The target was the signal recognition particle 19 kDa protein of Aeropyrum, with the sequence MVFLREKEGPSGGSGRRIILWPAYFDSTLPRRLGRRVPRDMGVPSPKPEDVAEAARRAGFEAVVEESSYPRLWWRVRRRIVVLAPEDVSKTDIIKAVATELRKIAAARRKRS

The starting binder was an antibody Fv, comprising heavy chain (HC) and light chain (LC) variable domains: VH: EVQLVQSGAELKKPGESLKISCKASGYSFTDSTIVWVRQMPGEGLEWMGSIYPKKSAPRYSLSFEGRVTFSVDKSTTTAYLQWSSLKVSDSAIYYCARRDVSDYYKPYFDPWGQGTLVTVSS VL: DIVMTQSPSSLSASVGDRVTITCRASQSVTYLFNWYQQKPGKAPKVLIYAADTLESGIPSRFSGSGSGSHFTLTISSLQPEDFATYYCQEFNYSTPSTFGQGTKVEIK

Predicted complex (target, then binder):
Amino acid sequence: MVFLREKEGPSGGSGRRIILWPAYFDSTLPRRLGRRVPRDMGVPSPKPEDVAEAARRAGFEAVVEESSYPRLWWRVRRRIVVLAPEDVSKTDIIKAVATELRKIAAARRKRS
Amino acid sequence: EVQLVQSGAELKKPGESLKISCKASGYSFTDSTIVWVRQMPGEGLEWMGSIYPKKSAPRYSLSFEGRVTFSVDKSTTTAYLQWSSLKVSDSAIYYCARRDVSDYYKPYFDPWGQGTLVTVSS
Amino acid sequence: DIVMTQSPSSLSASVGDRVTITCRASQSVTYLFNWYQQKPGKAPKVLIYAADTLESGIPSRFSGSGSGSHFTLTISSLQPEDFATYYCQEFNYSTPSTFGQGTKVEIK
């Protein structure tokens, strides 16, 4: 799915790309290592695909993006790109994604 | 009291320009988004687009891109909807509405203006 | 783009009847799904937001349900003031919003 502003965004307006890292929501990490929500609002070791799905459930277009690096010892890091209008803050997006991510995690526990 | 008051009905001929207004009061104009909705005679509601006054950032639906222009005047807390050349098919009621940006979970439109009837006939 | 199809497009009902209106989206949509009421000559008024949450001041006979691509508005006991046209709306922060075509509820 391609949703870059120039290709898939709303007509006649501008959107912005908001980057979310899975660590923002990771209840197993301290804040110094990237967590941006309280631990009780996070999930353990969230997958990038689940963060993207949470963003979609929260009312946004979102895709998983891979960091590509030519040096062989560098790790590939995956992040979520969210298309957001000018009237929504990154803080609100993070809160909404955290809420939906917890629902996804809860549904998985019921299936196991 | 949060209000949106629209300019009065318009009777126009094809090819004429038109600019209608939506005056906002009772809230911080830059803390909400103004939405425009068309309702053709006997038809349903159609989202035309929106403008965020704080950044003067318009967004248009594909159907209206290039057909209309949204603008705002922050000093008068007024939003505008504008055509450069009207067609008979532009005959409709045009509503402005507010979307409160402070509540993420309530992106519905409230309040609405009373509507502006635009009649385009030769 | 998303197409929102309401069923039925019109109906006749009596005071006291249970009325159900459905809205189907051409693809899965979010919880940011709303229902509006519009009376003749008036602007629309929001009834339900977030698929199932009743707006403040709206009577409890109105309820909403659904998720994904199928949503329902129910009026448990129709009152004289409920004869109006009802619209569903999907909202997405990243893309244009879409209304359903409307359902006219008439007295019979």

Residues were numbered sequentially along each chain, and those without an HC or LC prefix belong to the target. Every structure and binding outcome reported here was computed rather than measured.

The site joined a helix end and loop, R56 to E61, with a strand and loop, L83 to V88, beside a helix bearing D92 and A96. At the start, the heavy chain surrounded two acidic residues. HC K55 formed a salt bridge with E86, HC R99 formed one with D87, and HC T33 hydrogen-bonded to D87, while HC Y52 lay against both. The light chain's CDR-L3 ran alongside G59 to E61 and reached L83 and P85.

In trial 1, the LC N92Y variant was predicted to outperform the starting design. The asparagine in CDR-L3 had only grazed G59, F60 and E61, whereas the tyrosine rested against all three and hydrogen-bonded to the F60 backbone. LC S94 gained a backbone hydrogen bond with G59, although LC T30 lost contact there. The broad ring probably covered this loop more fully, and the substitution was carried forward.

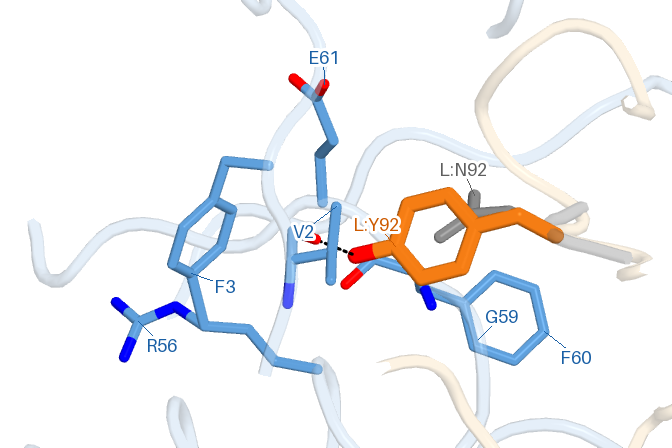
LC N92Y near G59, F60 and E61, with the old side chain in gray, the new one in orange and target residues in blue. Each close-up shows one of several predicted models, with close polar atoms joined by dashes; the text follows the consensus of the predictions, so the two can differ.

Trial 2 combined HC Y52W, LC Y31F and LC Y93T, and modelled binding fell far below that of the best design so far. No reliable pose emerged. HC Y52 had covered E86 and D87, LC Y93 had lain against F60 and P85, and LC Y31 had merely brushed R57 and E100. The loss could not be assigned to any one change.

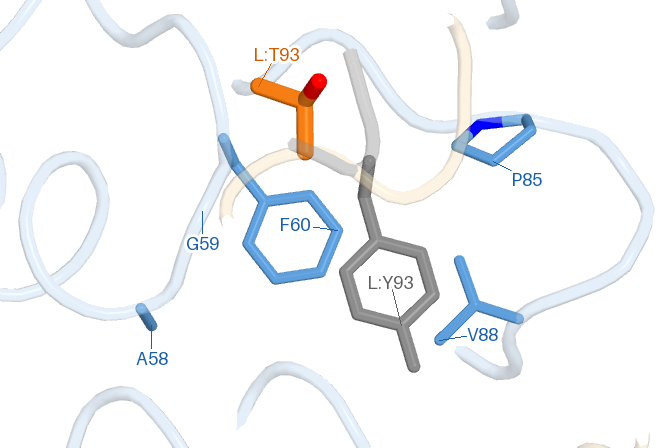
LC Y93T, overlaid on the earlier pose, near G59, F60 and P85.

With HC Y52K, LC S28P and LC Y92T in trial 3, predicted binding became much worse. The model could not place the antibody with confidence. LC S28 had made no steady contact, but the other substitutions each removed an aromatic ring from the interface, a plausible though unisolated cause.

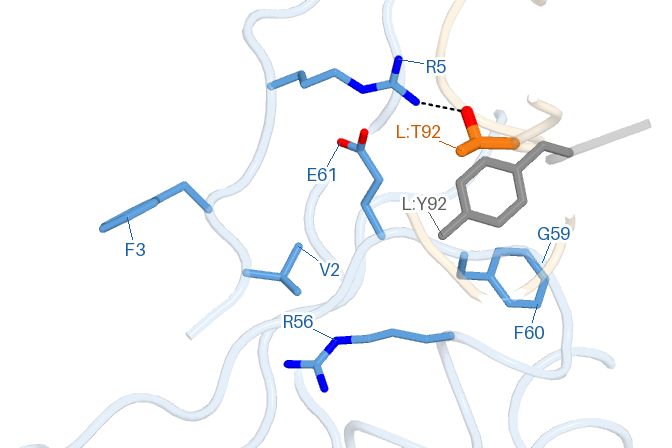
LC Y92T near G59, F60 and E61.

Trial 4 concerned HC V101M, which severely harmed predicted binding. The CDR-H3 valine had sat against D87, and the variant had no dependable pose. A longer, flexible methionine may have crowded the polar contacts around that aspartate.

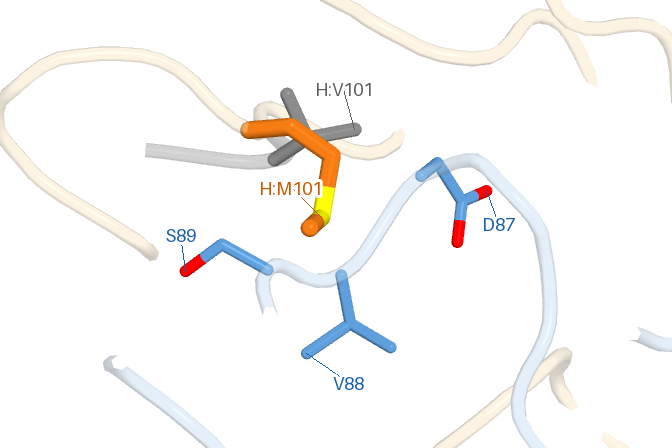
HC V101M, overlaid on the earlier pose, near D87 and V88.

In trial 5, predicted engagement by the HC Y52H variant waned sharply. The CDR-H2 tyrosine had spanned E86 and D87, and with histidine the placement became uncertain. The smaller, more polar ring presumably could not reproduce that fit.

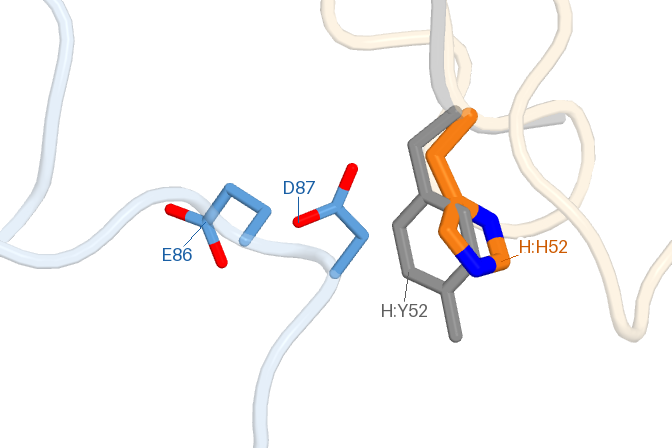
HC Y52H, overlaid on the earlier pose, beside E86 and D87.

The HC K55A variant of trial 6 was predicted to underperform the best design so far by a wide margin. Alanine could not replace the lysine's salt bridge with E86, and no convincing complex formed in the model. Charge pairing here therefore appeared important.

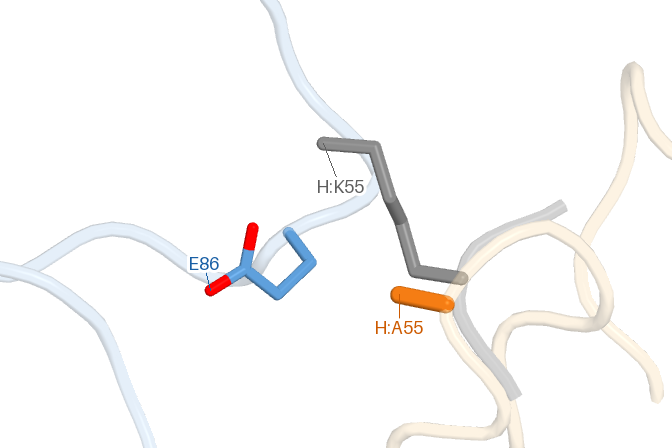
HC K55A, overlaid on the earlier pose, beside E86.

For LC S94D, in trial 7, the model indicated greatly impaired binding. The serine had nestled against F60, E61 and L83, hydrogen-bonding to the backbones of G59, E61 and L83. The variant's pose was unresolved, but aspartate likely suited this close fit poorly, being larger and sharing the charge of E61.

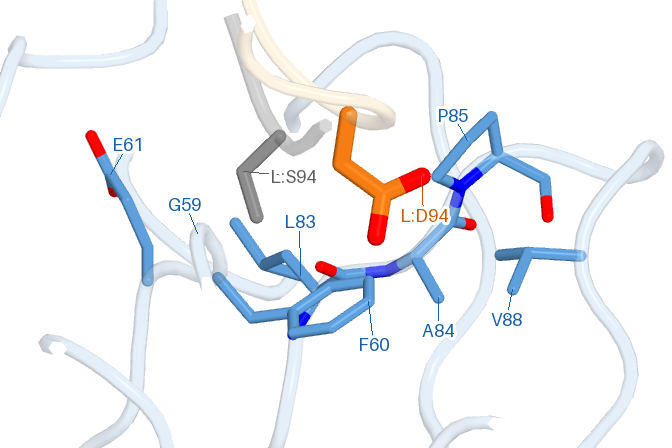
LC S94D, overlaid on the earlier pose, among F60, E61 and L83.

With LC S94P in trial 8, computed binding was likewise far worse, and no trustworthy pose was found. Proline lacks both the hydroxyl and the backbone NH of serine. Together, the two substitutions suggested that this position needed a small hydrogen-bond donor.

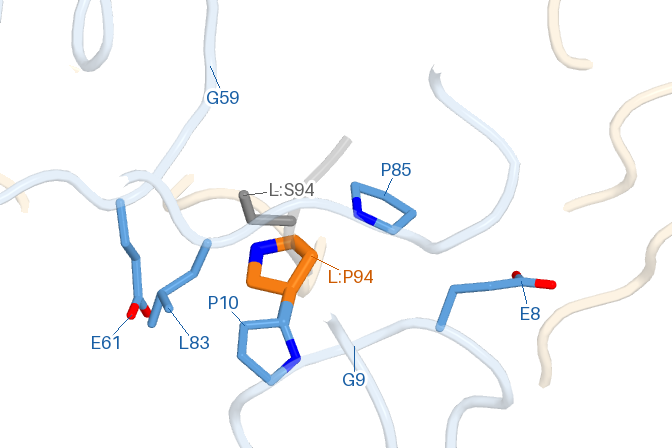
LC S94P near G59, E61 and L83.

Trial 9 examined HC Y104F, which left predicted binding about the same. The CDR-H3 tyrosine's hydrogen bond to the A58 backbone disappeared, but phenylalanine still lay against F60 and A96 and added V88. HC K55 and LC Y93 also gained packing on E86 and G59, respectively. The hydroxyl thus seemed dispensable, although the substitution was not kept.

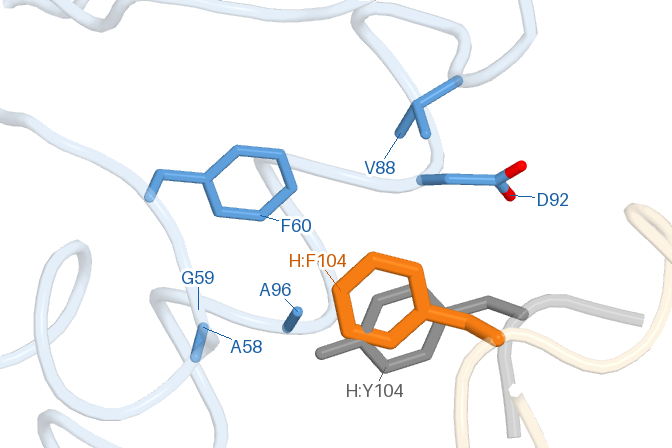
HC Y104F near A58, F60, V88 and A96.

Predicted engagement by the LC Y93S variant, in trial 10, weakened greatly, and its pose was undetermined. The tyrosine had contacted F60 and P85 while forming a backbone-to-backbone hydrogen bond with G59. Serine could in principle keep that bond, so the loss pointed to the ring's packing on the nonpolar patch.

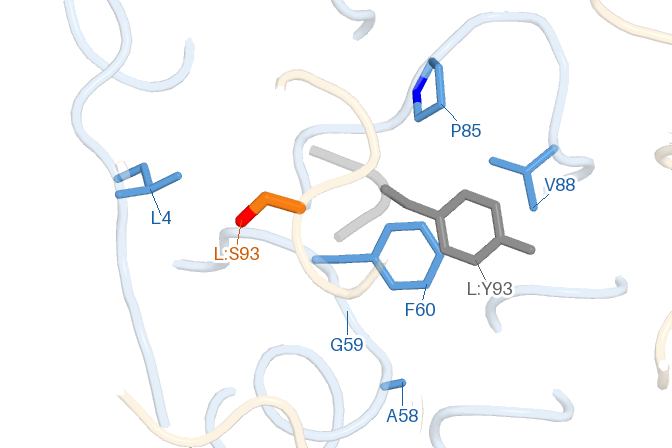
LC Y93S, overlaid on the earlier pose, near G59, F60 and P85.

In trial 11, the LC T95R variant was predicted to surpass the best design so far. The CDR-L3 threonine had skimmed E6 and E61, and the arginine only skimmed E61, so the contacts did not explain the gain. A positive charge near the glutamate may have helped. The substitution was retained alongside LC N92Y.

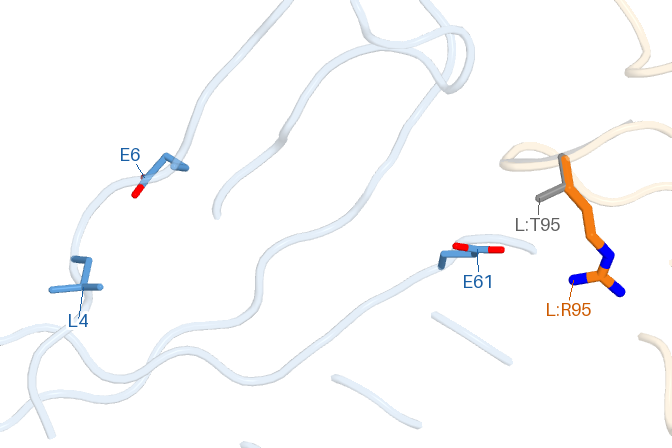
LC T95R near E6 and E61.

The model's result for HC Y52S, in trial 12, was severely impaired binding. No credible pose remained once the ring covering E86 and D87 was gone. As with histidine, a smaller side chain apparently could not fill the tyrosine's place.

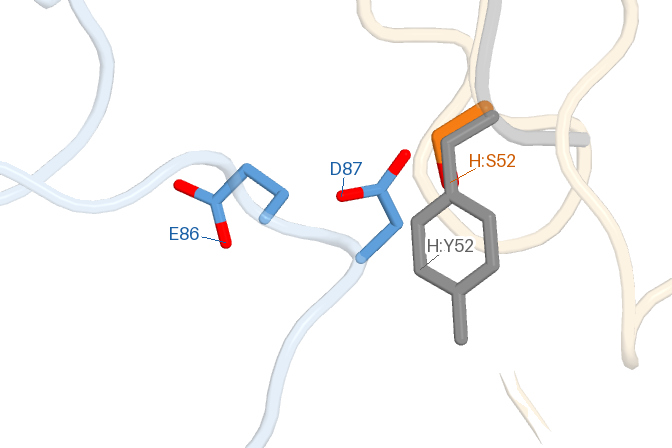
HC Y52S, overlaid on the earlier pose, beside E86 and D87.

With HC Y104P in trial 13, predicted binding became far worse. The tyrosine had hydrogen-bonded to the A58 backbone and pressed against A58, F60 and A96, whereas proline scarcely reached D92 and A96. New contacts, including those of HC Y105 with A96, did not compensate. Since phenylalanine had been tolerated, this pose seemed to depend on the aromatic ring.

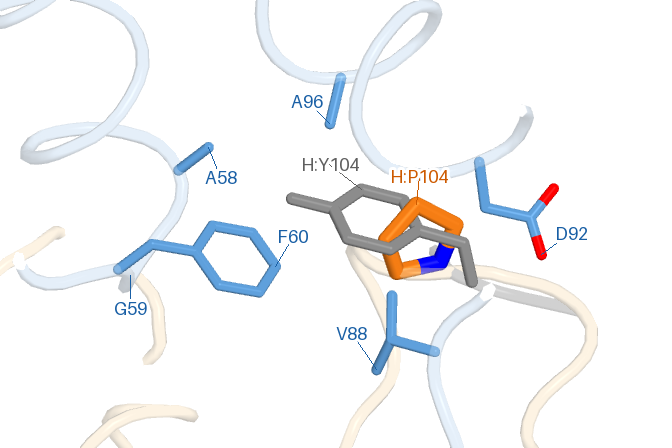
HC Y104P near A58, F60, D92 and A96.

Trial 14 brought together HC K55R, HC R59W and LC Y93N, which greatly harmed predicted binding and left the pose in doubt. The original residues had supplied, respectively, the E86 salt bridge, contact with P85, and packing on F60, P85 and V88. Loss of the LC Y93 ring echoed trial 10, but the individual effects could not be separated.

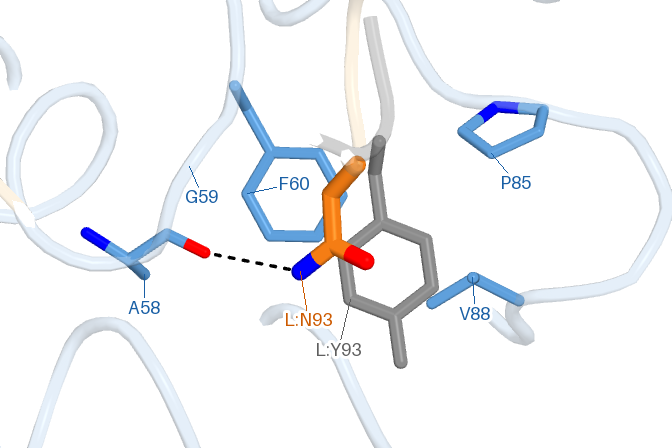
LC Y93N near F60, P85 and V88.

In trial 15, with HC Y105L, LC Y31N and LC Y92N, predicted engagement strengthened. The first two substitutions replaced marginal contacts with no steady ones. The third restored the original asparagine, exchanging packing on G59 and F60 and a hydrogen bond to the F60 backbone for a bond to the G59 backbone.

The pose also shifted. LC R95 formed a salt bridge with E61 and HC K55 gained packing on E86, while HC Y104 lost its A58 bond and F60 contact, and LC S94 lost its G59 bond. No single substitution could be credited, but the advantage of LC Y92 in trial 1 was evidently not essential here. All three were carried forward.

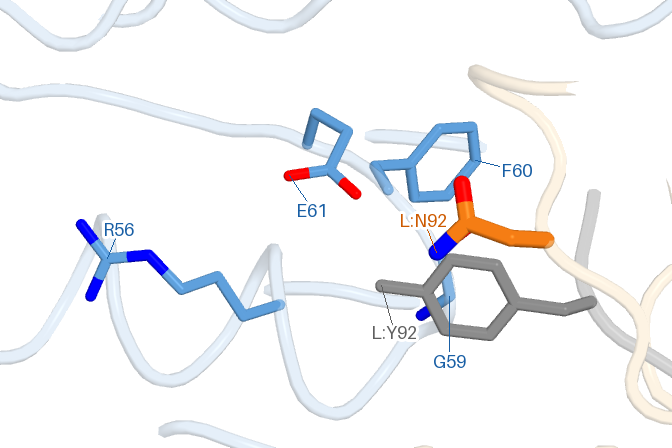
LC Y92N near G59, F60 and E61.

In trial 16, HC Y104P was introduced into this new background, and its predicted binding paralleled that of the best design so far. Both tyrosine and proline lay against D92 and A96. HC L105 gained contacts with A58, A96 and T99, while LC S94 lost F60 and the LC R95 salt bridge disappeared. The contrast with trial 13 suggested that the ring mattered less once it had left F60. The substitution was not adopted.

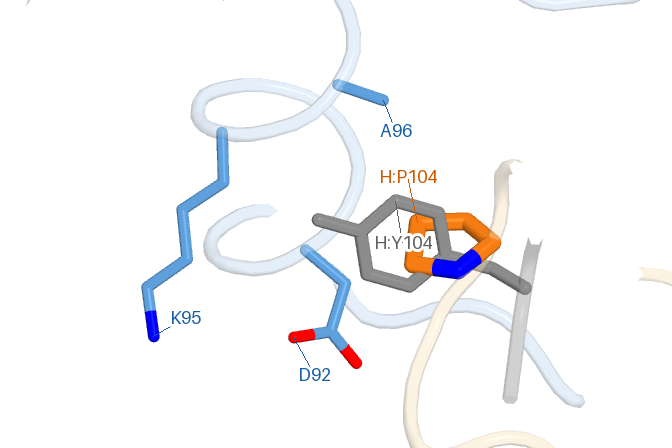
HC Y104P near D92, K95 and A96.

For HC T33H, in trial 17, the model indicated much poorer binding. The CDR-H1 histidine preserved the hydrogen bond to D87, but the pose moved, and HC Y52, HC K55 and HC A57 all lost their packing on E86. New contacts with S11, R57 and G59 did not offset this. The bulkier side chain probably displaced CDR-H2 from the glutamate.

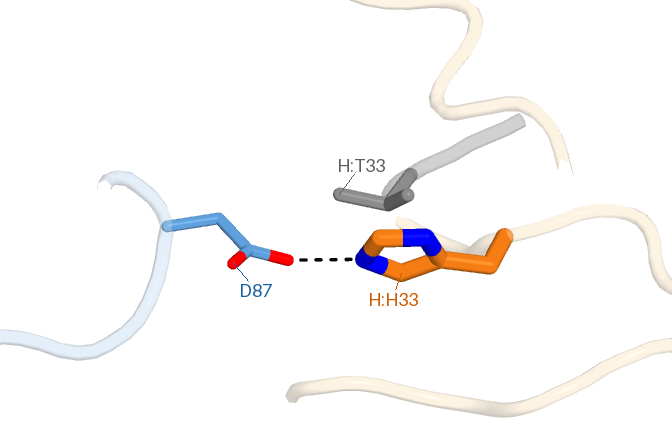
HC T33H beside D87.

The best design overall came from trial 15 and differed from the start by HC Y105L, LC Y31N and LC T95R. It had a confidently modelled interface and was predicted to bind far better than the starting antibody. Its sequence was VH: EVQLVQSGAELKKPGESLKISCKASGYSFTDSTIVWVRQMPGEGLEWMGSIYPKKSAPRYSLSFEGRVTFSVDKSTTTAYLQWSSLKVSDSAIYYCARRDVSDYLKPYFDPWGQGTLVTVSS VL: DIVMTQSPSSLSASVGDRVTITCRASQSVTNLFNWYQQKPGKAPKVLIYAADTLESGIPSRFSGSGSGSHFTLTISSLQPEDFATYYCQEFNYSRPSTFGQGTKVEIK

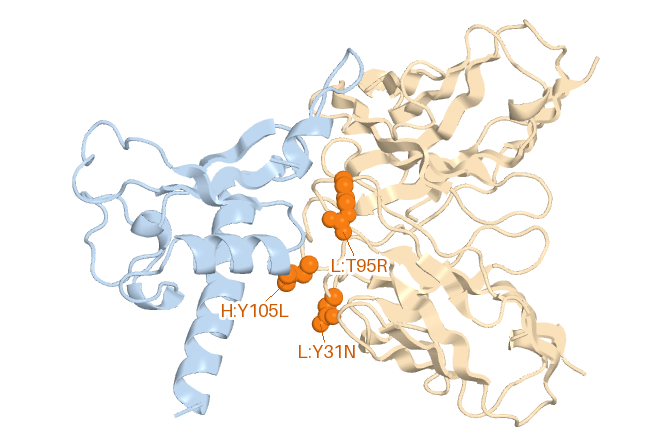
The whole final complex, with the target in pale blue, the binder in pale orange and side chains differing from the start as orange spheres.

Taken together, the predictions favored a close, charge-complementary fit around E86 and D87: a positive side chain at HC K55, tyrosine at HC 52, and compact residues at HC T33 and HC V101. HC R99 supplied the salt bridge to D87, although it was never varied. On the light chain, they favored an aromatic ring at LC Y93 against F60 and P85, a small hydrogen-bond donor at LC S94 for the E61 and L83 backbones, and arginine at LC 95 near E61. What suited LC 92 and HC 104 appeared to depend on the pose and the surrounding substitutions. The changes to avoid, according to the predictions, were added bulk beside D87, loss of the charge facing E86, smaller residues at HC 52 or LC 93, and aspartate or proline at LC 94.